Client: Which surface does my nanobody cover? The target is a calcineurin-like phosphoesterase domain-containing protein from a Chloroflexota bacterium.

Target sequence: MHKTLVVGDIHGCYAEFQDLLDRAALGAGDRIVAVGDIVDRGPESPRVLEFFRERPNAATIMGNHERKHVRAFRGAIPPAPSQVIARAQIGDIDYPGAVEWMAGLPRALDLPDALIVHGFWEPGVALEDQRDVVLIGTMTGETYIEDNYPRPWWANYDGDKPLIVGHHNYTKTDAPLIYADRVYGIDTGCVYGGALTGLILPDFRIVSVPSRGDHWAALKAQSIRSGLIDPE

Starting nanobody: QVQLQESGGGLVQAGGSLRLSCAASAAIFSTTGVGWYRQAPGKERAAAAAAGPGGSPYAADSVKGRFTISRDNAKNTVYLQMNSLKPEDTAVYYCAASVVNGDFFIYWGQGTQVTVSS

Here is the predicted structure of the unmutated complex.
Amino acid sequence: MHKTLVVGDIHGCYAEFQDLLDRAALGAGDRIVAVGDIVDRGPESPRVLEFFRERPNAATIMGNHERKHVRAFRGAIPPAPSQVIARAQIGDIDYPGAVEWMAGLPRALDLPDALIVHGFWEPGVALEDQRDVVLIGTMTGETYIEDNYPRPWWANYDGDKPLIVGHHNYTKTDAPLIYADRVYGIDTGCVYGGALTGLILPDFRIVSVPSRGDHWAALKAQSIRSGLIDPE
Amino acid sequence: QVQLQESGGGLVQAGGSLRLSCAASAAIFSTTGVGWYRQAPGKERAAAAAAGPGGSPYAADSVKGRFTISRDNAKNTVYLQMNSLKPEDTAVYYCAASVVNGDFFIYWGQGTQVTVSS
């Protein structure tokens, strides 16, 4: 049986992503799946993007950061500082193609062993009827779930497979959220100095590597000094 | 199911060139990621070159500038052009295609042997 490594929010942390791949010891028939948010805040968004765009054994779903690039490029919102920086890293020649690729990303992956979604889940709603803002985890989607359902939201999950999500570091530690055998929150804050966490299917074995530092703090400070983005 | 068949392998002298082909039994390459993997003697199978649908090609550092992947969607065929071949390029070369359609599948060919003599 082939394995699948599901990876938490990479956010341009290419070095840690390579460390995690080394730790997972995957073979050629194995798959790599990211939970979205593969770009922004980290030092090497273009290299992470290239990895997922180019390799047949790698796929990602859309996270809220990929959605923000699409919306900003199409004029629906102004870009946030993290999008301005990632656009500069990718470069003006390559950026339109990168955005088009991000626009085509699926909102979920329904694998045999697990359902993969970036943000949240609305109970009582079939996958095909879930709201995009809920699945992707926008501020609107998060507010909707919190206003209409008991907290914590993952306790309400009613699907027939385990759910794997990213988006938030729910434990506020380097350890993933594990709610019974039902919900796995595998964002462990890599870009902020935490850890990069993966989950190896079908066994649901946790693998992780430490972050190499608070990448976002460093990159933001550098980008302010260079004049690429404004101070707060 | 979809079948992938590699061809074009063989024996070639160091510094030479070779072109591998990967034919699909169905029209899948216009919407899939495609790649060439290789397994050298005593090593794990590893990616050599790949391209996603509409994306820029990828090549491993060891073959960058020497290997080029291309597609002919009308013939359901993907090619690997290998130039400036070295003995360390000796391996079985495998074609792969991935499909993401609510689920995630990878199709593999049976492999073709490339041997580069010094």
């Amino acid at each position: 049986m082939h394995k699948t490594l599901v990876v938490g929010d990479i956010h341009g942390c290419y070095a840690e992503f390579q460390d995690l791949l080394d730790r997972a010891a995957l073979g050629a028939g194995d798959r790599i799946v990211a939970v979205g948010d593969i770009v922004d805040r980290g030092p090497e968004s273009p290299r992470v993007l290239e990895f997922f765009r180019e390799r047949p054994n790698a796929a990602t779903i859309m996270g809220n950061h990929e959605r923000k690039h699409v919306r900003a490029f199409r004029g629906a919102i102004p870009p946030a500082p993290s999008q301005v920086i990632a656009r500069a890293q990718i470069g003006d020649i390559d950026y339109p193609g990168a955005v088009e690729w991000m626009a085509g990303l699926p909102r979920a992956l329904d694998l045999p062993d697990a359902l993969i979604v970036h943000g949240f889940w609305e109970p009582g709603v079939a996958l095909e009827d879930q709201r995009d803002v809920v699945l992707i985890g926008t501020m609107t989607g998060e507010t909707y779930i919190e206003d209409n359902y008991p907290r914590p939201w993952w306790a309400n999950y009613d699907g027939d497979k385990p759910l794997i999500v990213g988006h938030h570091n729910y434990t506020k530690t380097d350890a993933p959220l594990i709610y019974a055998d039902r919900v796995y929150g595998i964002d462990t804050g890599c870009v902020y100095g935490g850890a990069l966490t993966g989950l190896i299917l079908p066994d649901f074995r946790i693998v992780s590597v430490p972050s190499r530092g608070d990448h976002w703090a460093a990159l933001k400070a550098q980008s302010i000094r260079s004049g690429l983005i404004d101070p707060e | 199911q979809v079948q992938l068949q590699e061809s074009g392998g063989g024996l070639v002298q160091a510094g030479g060139s070779l072109r591998l082909s990967c034919a699909a039994s169905a029209a899948i390459f216009s919407t899939t990621g495609v790649g060439w993997y290789r397994q050298a003697p005593g090593k794990e199978r590893a990616a050599a070159a790949a391209a996603g649908p509409g994306g820029s090609p990828y090549a491993a550092d060891s073959v960058k500038g020497r290997f080029t992947i291309s597609r002919d969607n009308a013939k359901n065929t993907v090619y690997l052009q290998m130039n400036s071949l070295k003995p360390e390029d000796t391996a079985v070369y495998y074609c792969a295609a991935s499909v993401v359609n609510g689920d995630f599948f990878i199709y593999w060919g049976q492999g073709t042997q490339v041997t580069v003599s010094s």

Consultant: Mainly two stretches of the target, Ala28 to Val33 and Glu54 to Ala59, with a further contact at Asp110. Numbering runs sequentially along each chain, without an antibody scheme. All structures and binding effects here are assessed by a computer model rather than measured.

Client: With the starting nanobody as the reference, what does p.Ile106Leu do?

Consultant: Ile106, in the binder's CDR3, rests against the target's Arg31 and Asn57. The edit is predicted to be beneficial, so this design becomes the reference. Leucine keeps Asn57 and trades Arg31 for Pro56. Branching farther from the backbone probably helps it reach that nonpolar ring.

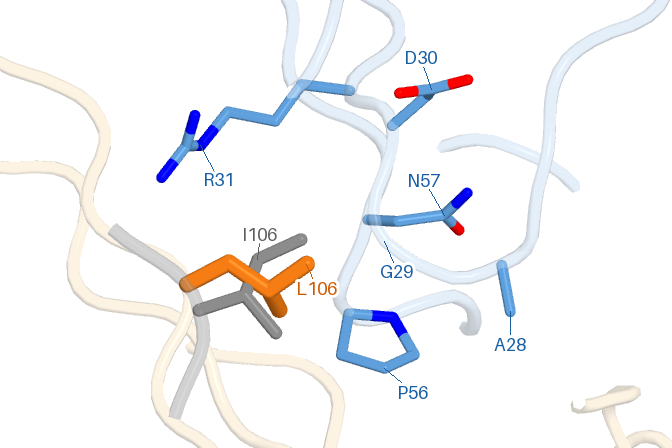
The p.Ile106Leu edit near target Arg31, Pro56 and Asn57, with the old side chain gray, the new one orange and target residues blue. Dashes in these pictures mark polar contacts in a single prediction; the text goes by what most predictions agree on, which may be fewer bonds.

Client: And p.Leu106His at the same spot?

Consultant: Leucine lies against target Pro56 and Asn57. With histidine, computed binding goes down sharply, and the reference stands. No reliable pose emerges, but a flat, polar ring may be a poor substitute for hydrocarbon here.

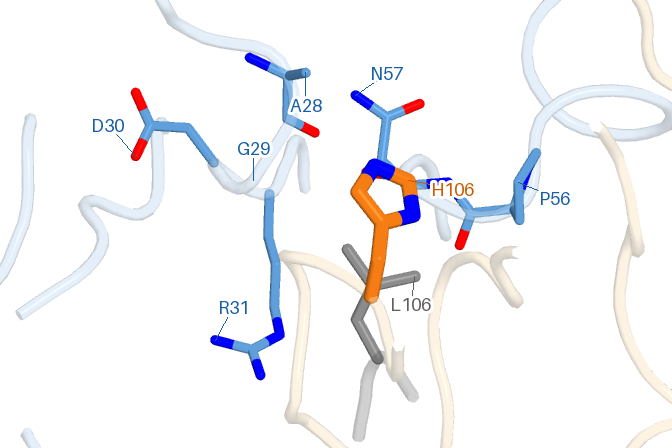
The p.Leu106His edit laid onto the reference pose, near target Pro56 and Asn57.

Client: What about p.Ser98Ala?

Consultant: The binder's Ser98, in CDR3, touches target Pro56 and hydrogen-bonds to its backbone. This design scores far below the reference, and the model cannot place it with confidence. Alanine lacks only the hydroxyl, which suggests that the hydrogen bond matters greatly.

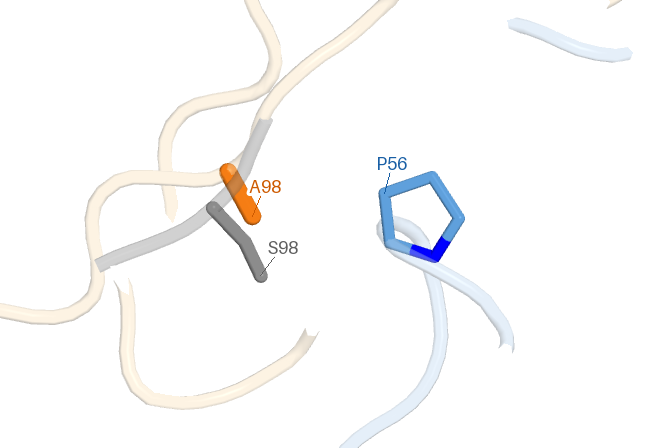
The p.Ser98Ala edit beside target Pro56.

Client: How does p.Gly35Pro fare?

Consultant: Gly35, in the binder's CDR1, only grazes target Pro56. The proline design is much less likely to bind, by the model, and has no dependable pose. Proline adds bulk and removes a backbone NH, so it may distort the strand that supports this face of the nanobody.

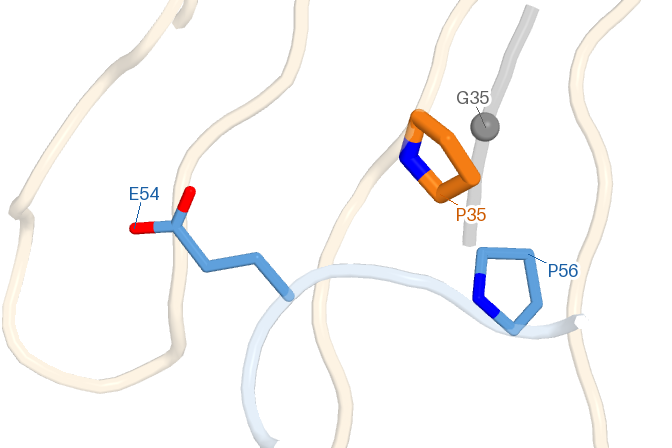
The p.Gly35Pro edit near target Glu54 and Pro56.

Client: What happens with p.Phe104Met?

Consultant: The binder's Phe104, in CDR3, nestles among target Arg31, Val33, Asn57, Ala58 and Ala59, and its backbone hydrogen-bonds to Arg31. The edit is predicted to be strongly deleterious, leaving the binding arrangement uncertain. Methionine is also hydrophobic, but a slim, flexible chain presumably fills this site less well than a broad ring.

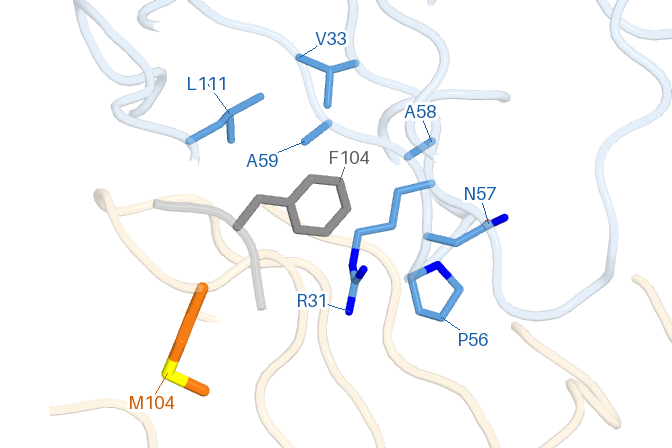
The p.Phe104Met edit among target Arg31, Val33, Asn57, Ala58 and Ala59.

Client: And its neighbor, with p.Phe105Thr?

Consultant: The binder's Phe105 has no consistent contact with the target. With threonine, the design scores below the reference. The new residue makes no lasting contact either, although binder Val100 now meets target Pro106. These contacts don't explain the decline; phenylalanine may help shape CDR3.

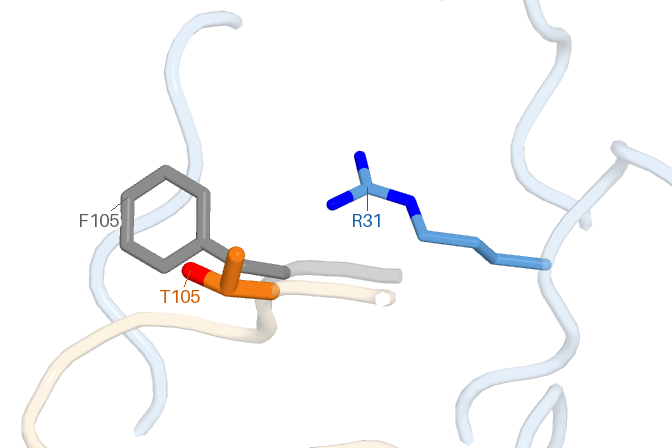
The p.Phe105Thr edit near target Arg31.

Client: What does p.Phe105Pro give?

Consultant: This replaces the same phenylalanine, with no regular partner on the target. Computed binding goes down steeply, and no trustworthy pose remains. Any support from the aromatic ring is again lost, and proline may also bend the backbone between the binder's Phe104 and Leu106.

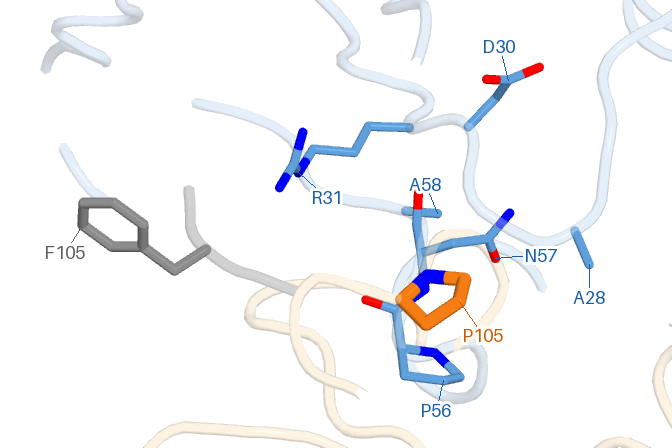
The p.Phe105Pro edit laid onto the reference pose, near target Arg31 and Asn57.

Client: How about p.Ser98Leu?

Consultant: The reference still has serine here, hydrogen-bonded to the backbone of target Pro56. Leucine scores far below it, without a convincing placement. Since both a small and a large nonpolar replacement fare badly, the missing hydroxyl is the simplest explanation, though leucine may also crowd the site.

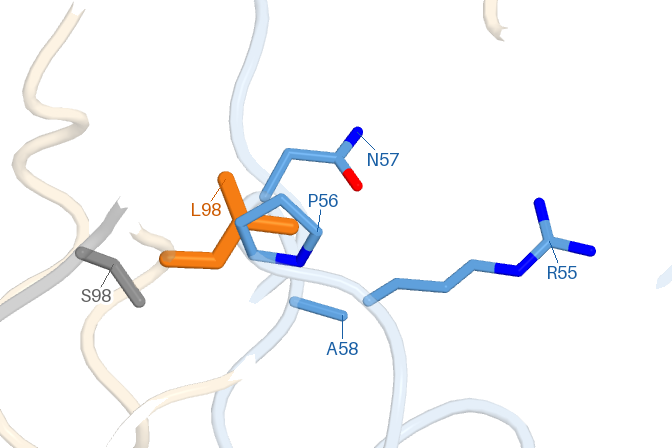
The p.Ser98Leu edit laid onto the reference pose, near target Pro56 and Asn57.

Client: What is predicted for p.Ala96Arg?

Consultant: Ala96, at the base of the binder's CDR3, just brushes target Pro56. Arginine makes the design far less likely to bind, by the model, which settles on no clear pose. There is probably too little room for a long, charged side chain.

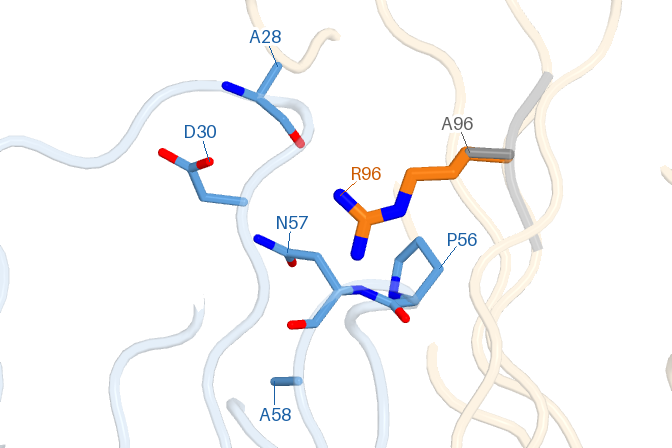
The p.Ala96Arg edit laid onto the reference pose, near target Asp30, Pro56 and Asn57.

Client: And p.Leu106Glu?

Consultant: The binder's leucine sits against target Pro56 and Asn57. Glutamate is predicted to be highly deleterious, and its pose is unresolved. Although target Arg31 is nearby, the pattern across isoleucine, leucine, histidine and glutamate suggests that this position favors an aliphatic side chain.

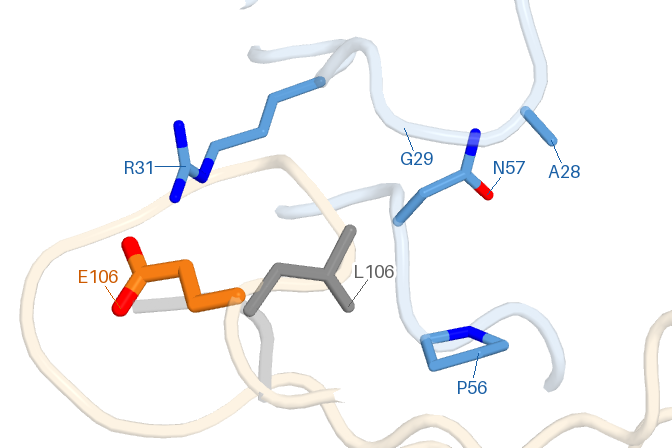
The p.Leu106Glu edit laid onto the reference pose, near target Arg31, Pro56 and Asn57.

Client: In CDR2, what does p.Pro57Gly do?

Consultant: The binder's Pro57 makes only glancing contact with target Glu54. Computed binding goes up substantially, and this design, which retains Leu106, becomes the reference. Gly57 forms a backbone hydrogen bond to Glu54. Glycine's flexibility and lack of a side chain probably let the loop settle against the target.

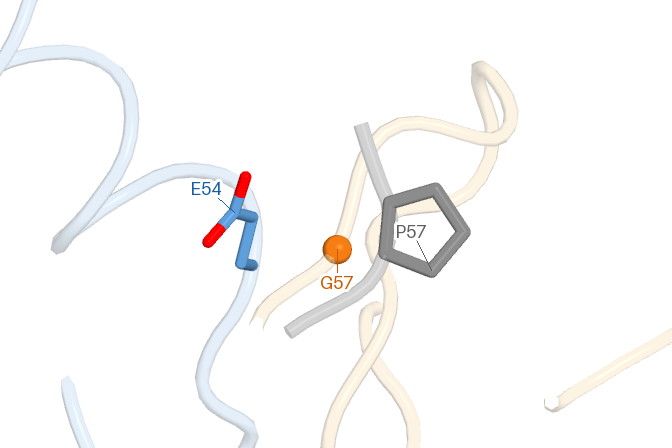
The p.Pro57Gly edit beside target Glu54.

Client: What about p.Gly33Asn?

Consultant: Gly33, in the binder's CDR1, lightly touches target Arg53, Glu54 and Pro56. The design scores above the reference and replaces it, keeping Leu106 and Gly57. Asn33 hydrogen-bonds to the backbone of target Phe52, Arg53 and Arg55, and rests against Glu54, Arg55 and Pro56. Its amide likely suits the backbone groups left exposed where the target's helix ends.

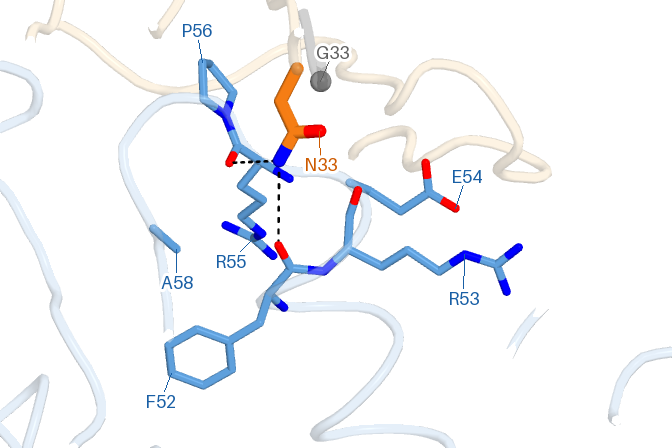
The p.Gly33Asn edit near target Phe52, Arg53, Glu54, Arg55 and Pro56.

Client: How does p.Gly57Lys compare?

Consultant: The binder's Gly57 bonds through its backbone to target Glu54. With lysine, the design is much less likely to bind, by the model, and no credible pose appears. A salt bridge might seem possible, and lysine has a backbone NH too, so the loop probably depends on glycine's compactness or unusual backbone angles.

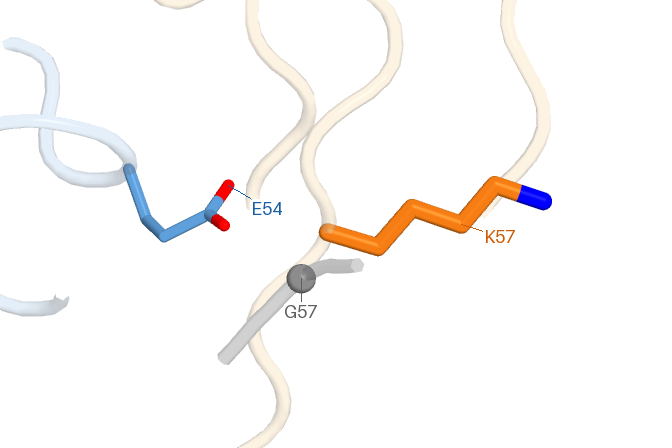
The p.Gly57Lys edit laid onto the reference pose, beside target Glu54.

Client: And p.Gly102Asp?

Consultant: Gly102, in the binder's CDR3, makes a backbone-to-backbone hydrogen bond with target Asp110. Computed binding goes down, so the reference stays. Asp102 loses that bond and only skims Asp110, perhaps because the two acids repel. Elsewhere, binder Val100 gains contact with target Ala59 and binder Asp103 with target Pro112, while binder Trp108 loses target Gly29.

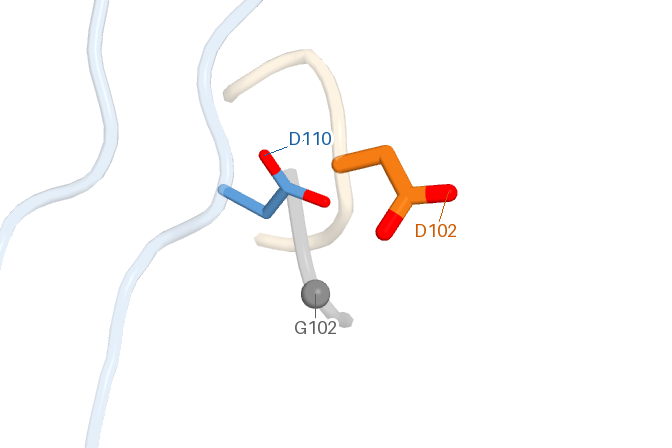
The p.Gly102Asp edit beside target Asp110.

Client: Which design comes out best overall?

Consultant: The one carrying p.Gly33Asn/p.Pro57Gly/p.Ile106Leu. It scores far above the starting nanobody, with a confidently predicted interface.

Its sequence is: QVQLQESGGGLVQAGGSLRLSCAASAAIFSTTNVGWYRQAPGKERAAAAAAGPGGSGYAADSVKGRFTISRDNAKNTVYLQMNSLKPEDTAVYYCAASVVNGDFFLYWGQGTQVTVSS

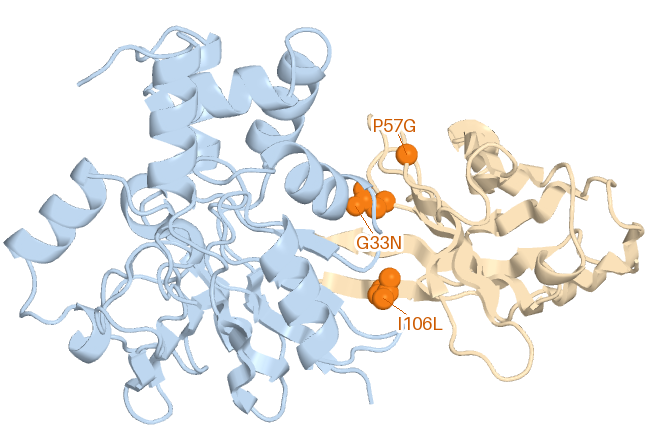
The whole final complex, with the target pale blue, the binder pale orange and the side chains that differ from the start as orange spheres.

Client: So what does this target want from a binder?

Consultant: The predictions favor close packing around target Pro56 and Asn57, combined with hydrogen bonds to the target's backbone. On the binder, that means an aromatic ring at 104, leucine at 106, a small hydroxyl side chain at 98 and an amide at 33. Glycine is favored at 57, where CDR2 also reaches target Glu54 through the backbones of Ala51, Gly52 and Ser56, and at 102, opposite target Asp110. The binder's framework residues Tyr37, Arg45 and Trp108 cover target Ala28, though no edit tests them.

The predictions argue against polar or charged residues at binder position 106, nonpolar ones at 98, methionine at 104 and proline at 35 or 105. They also disfavor long basic side chains at 57 or 96 and an acid at 102. Phe105 appears worth keeping, even without a direct hold on the target.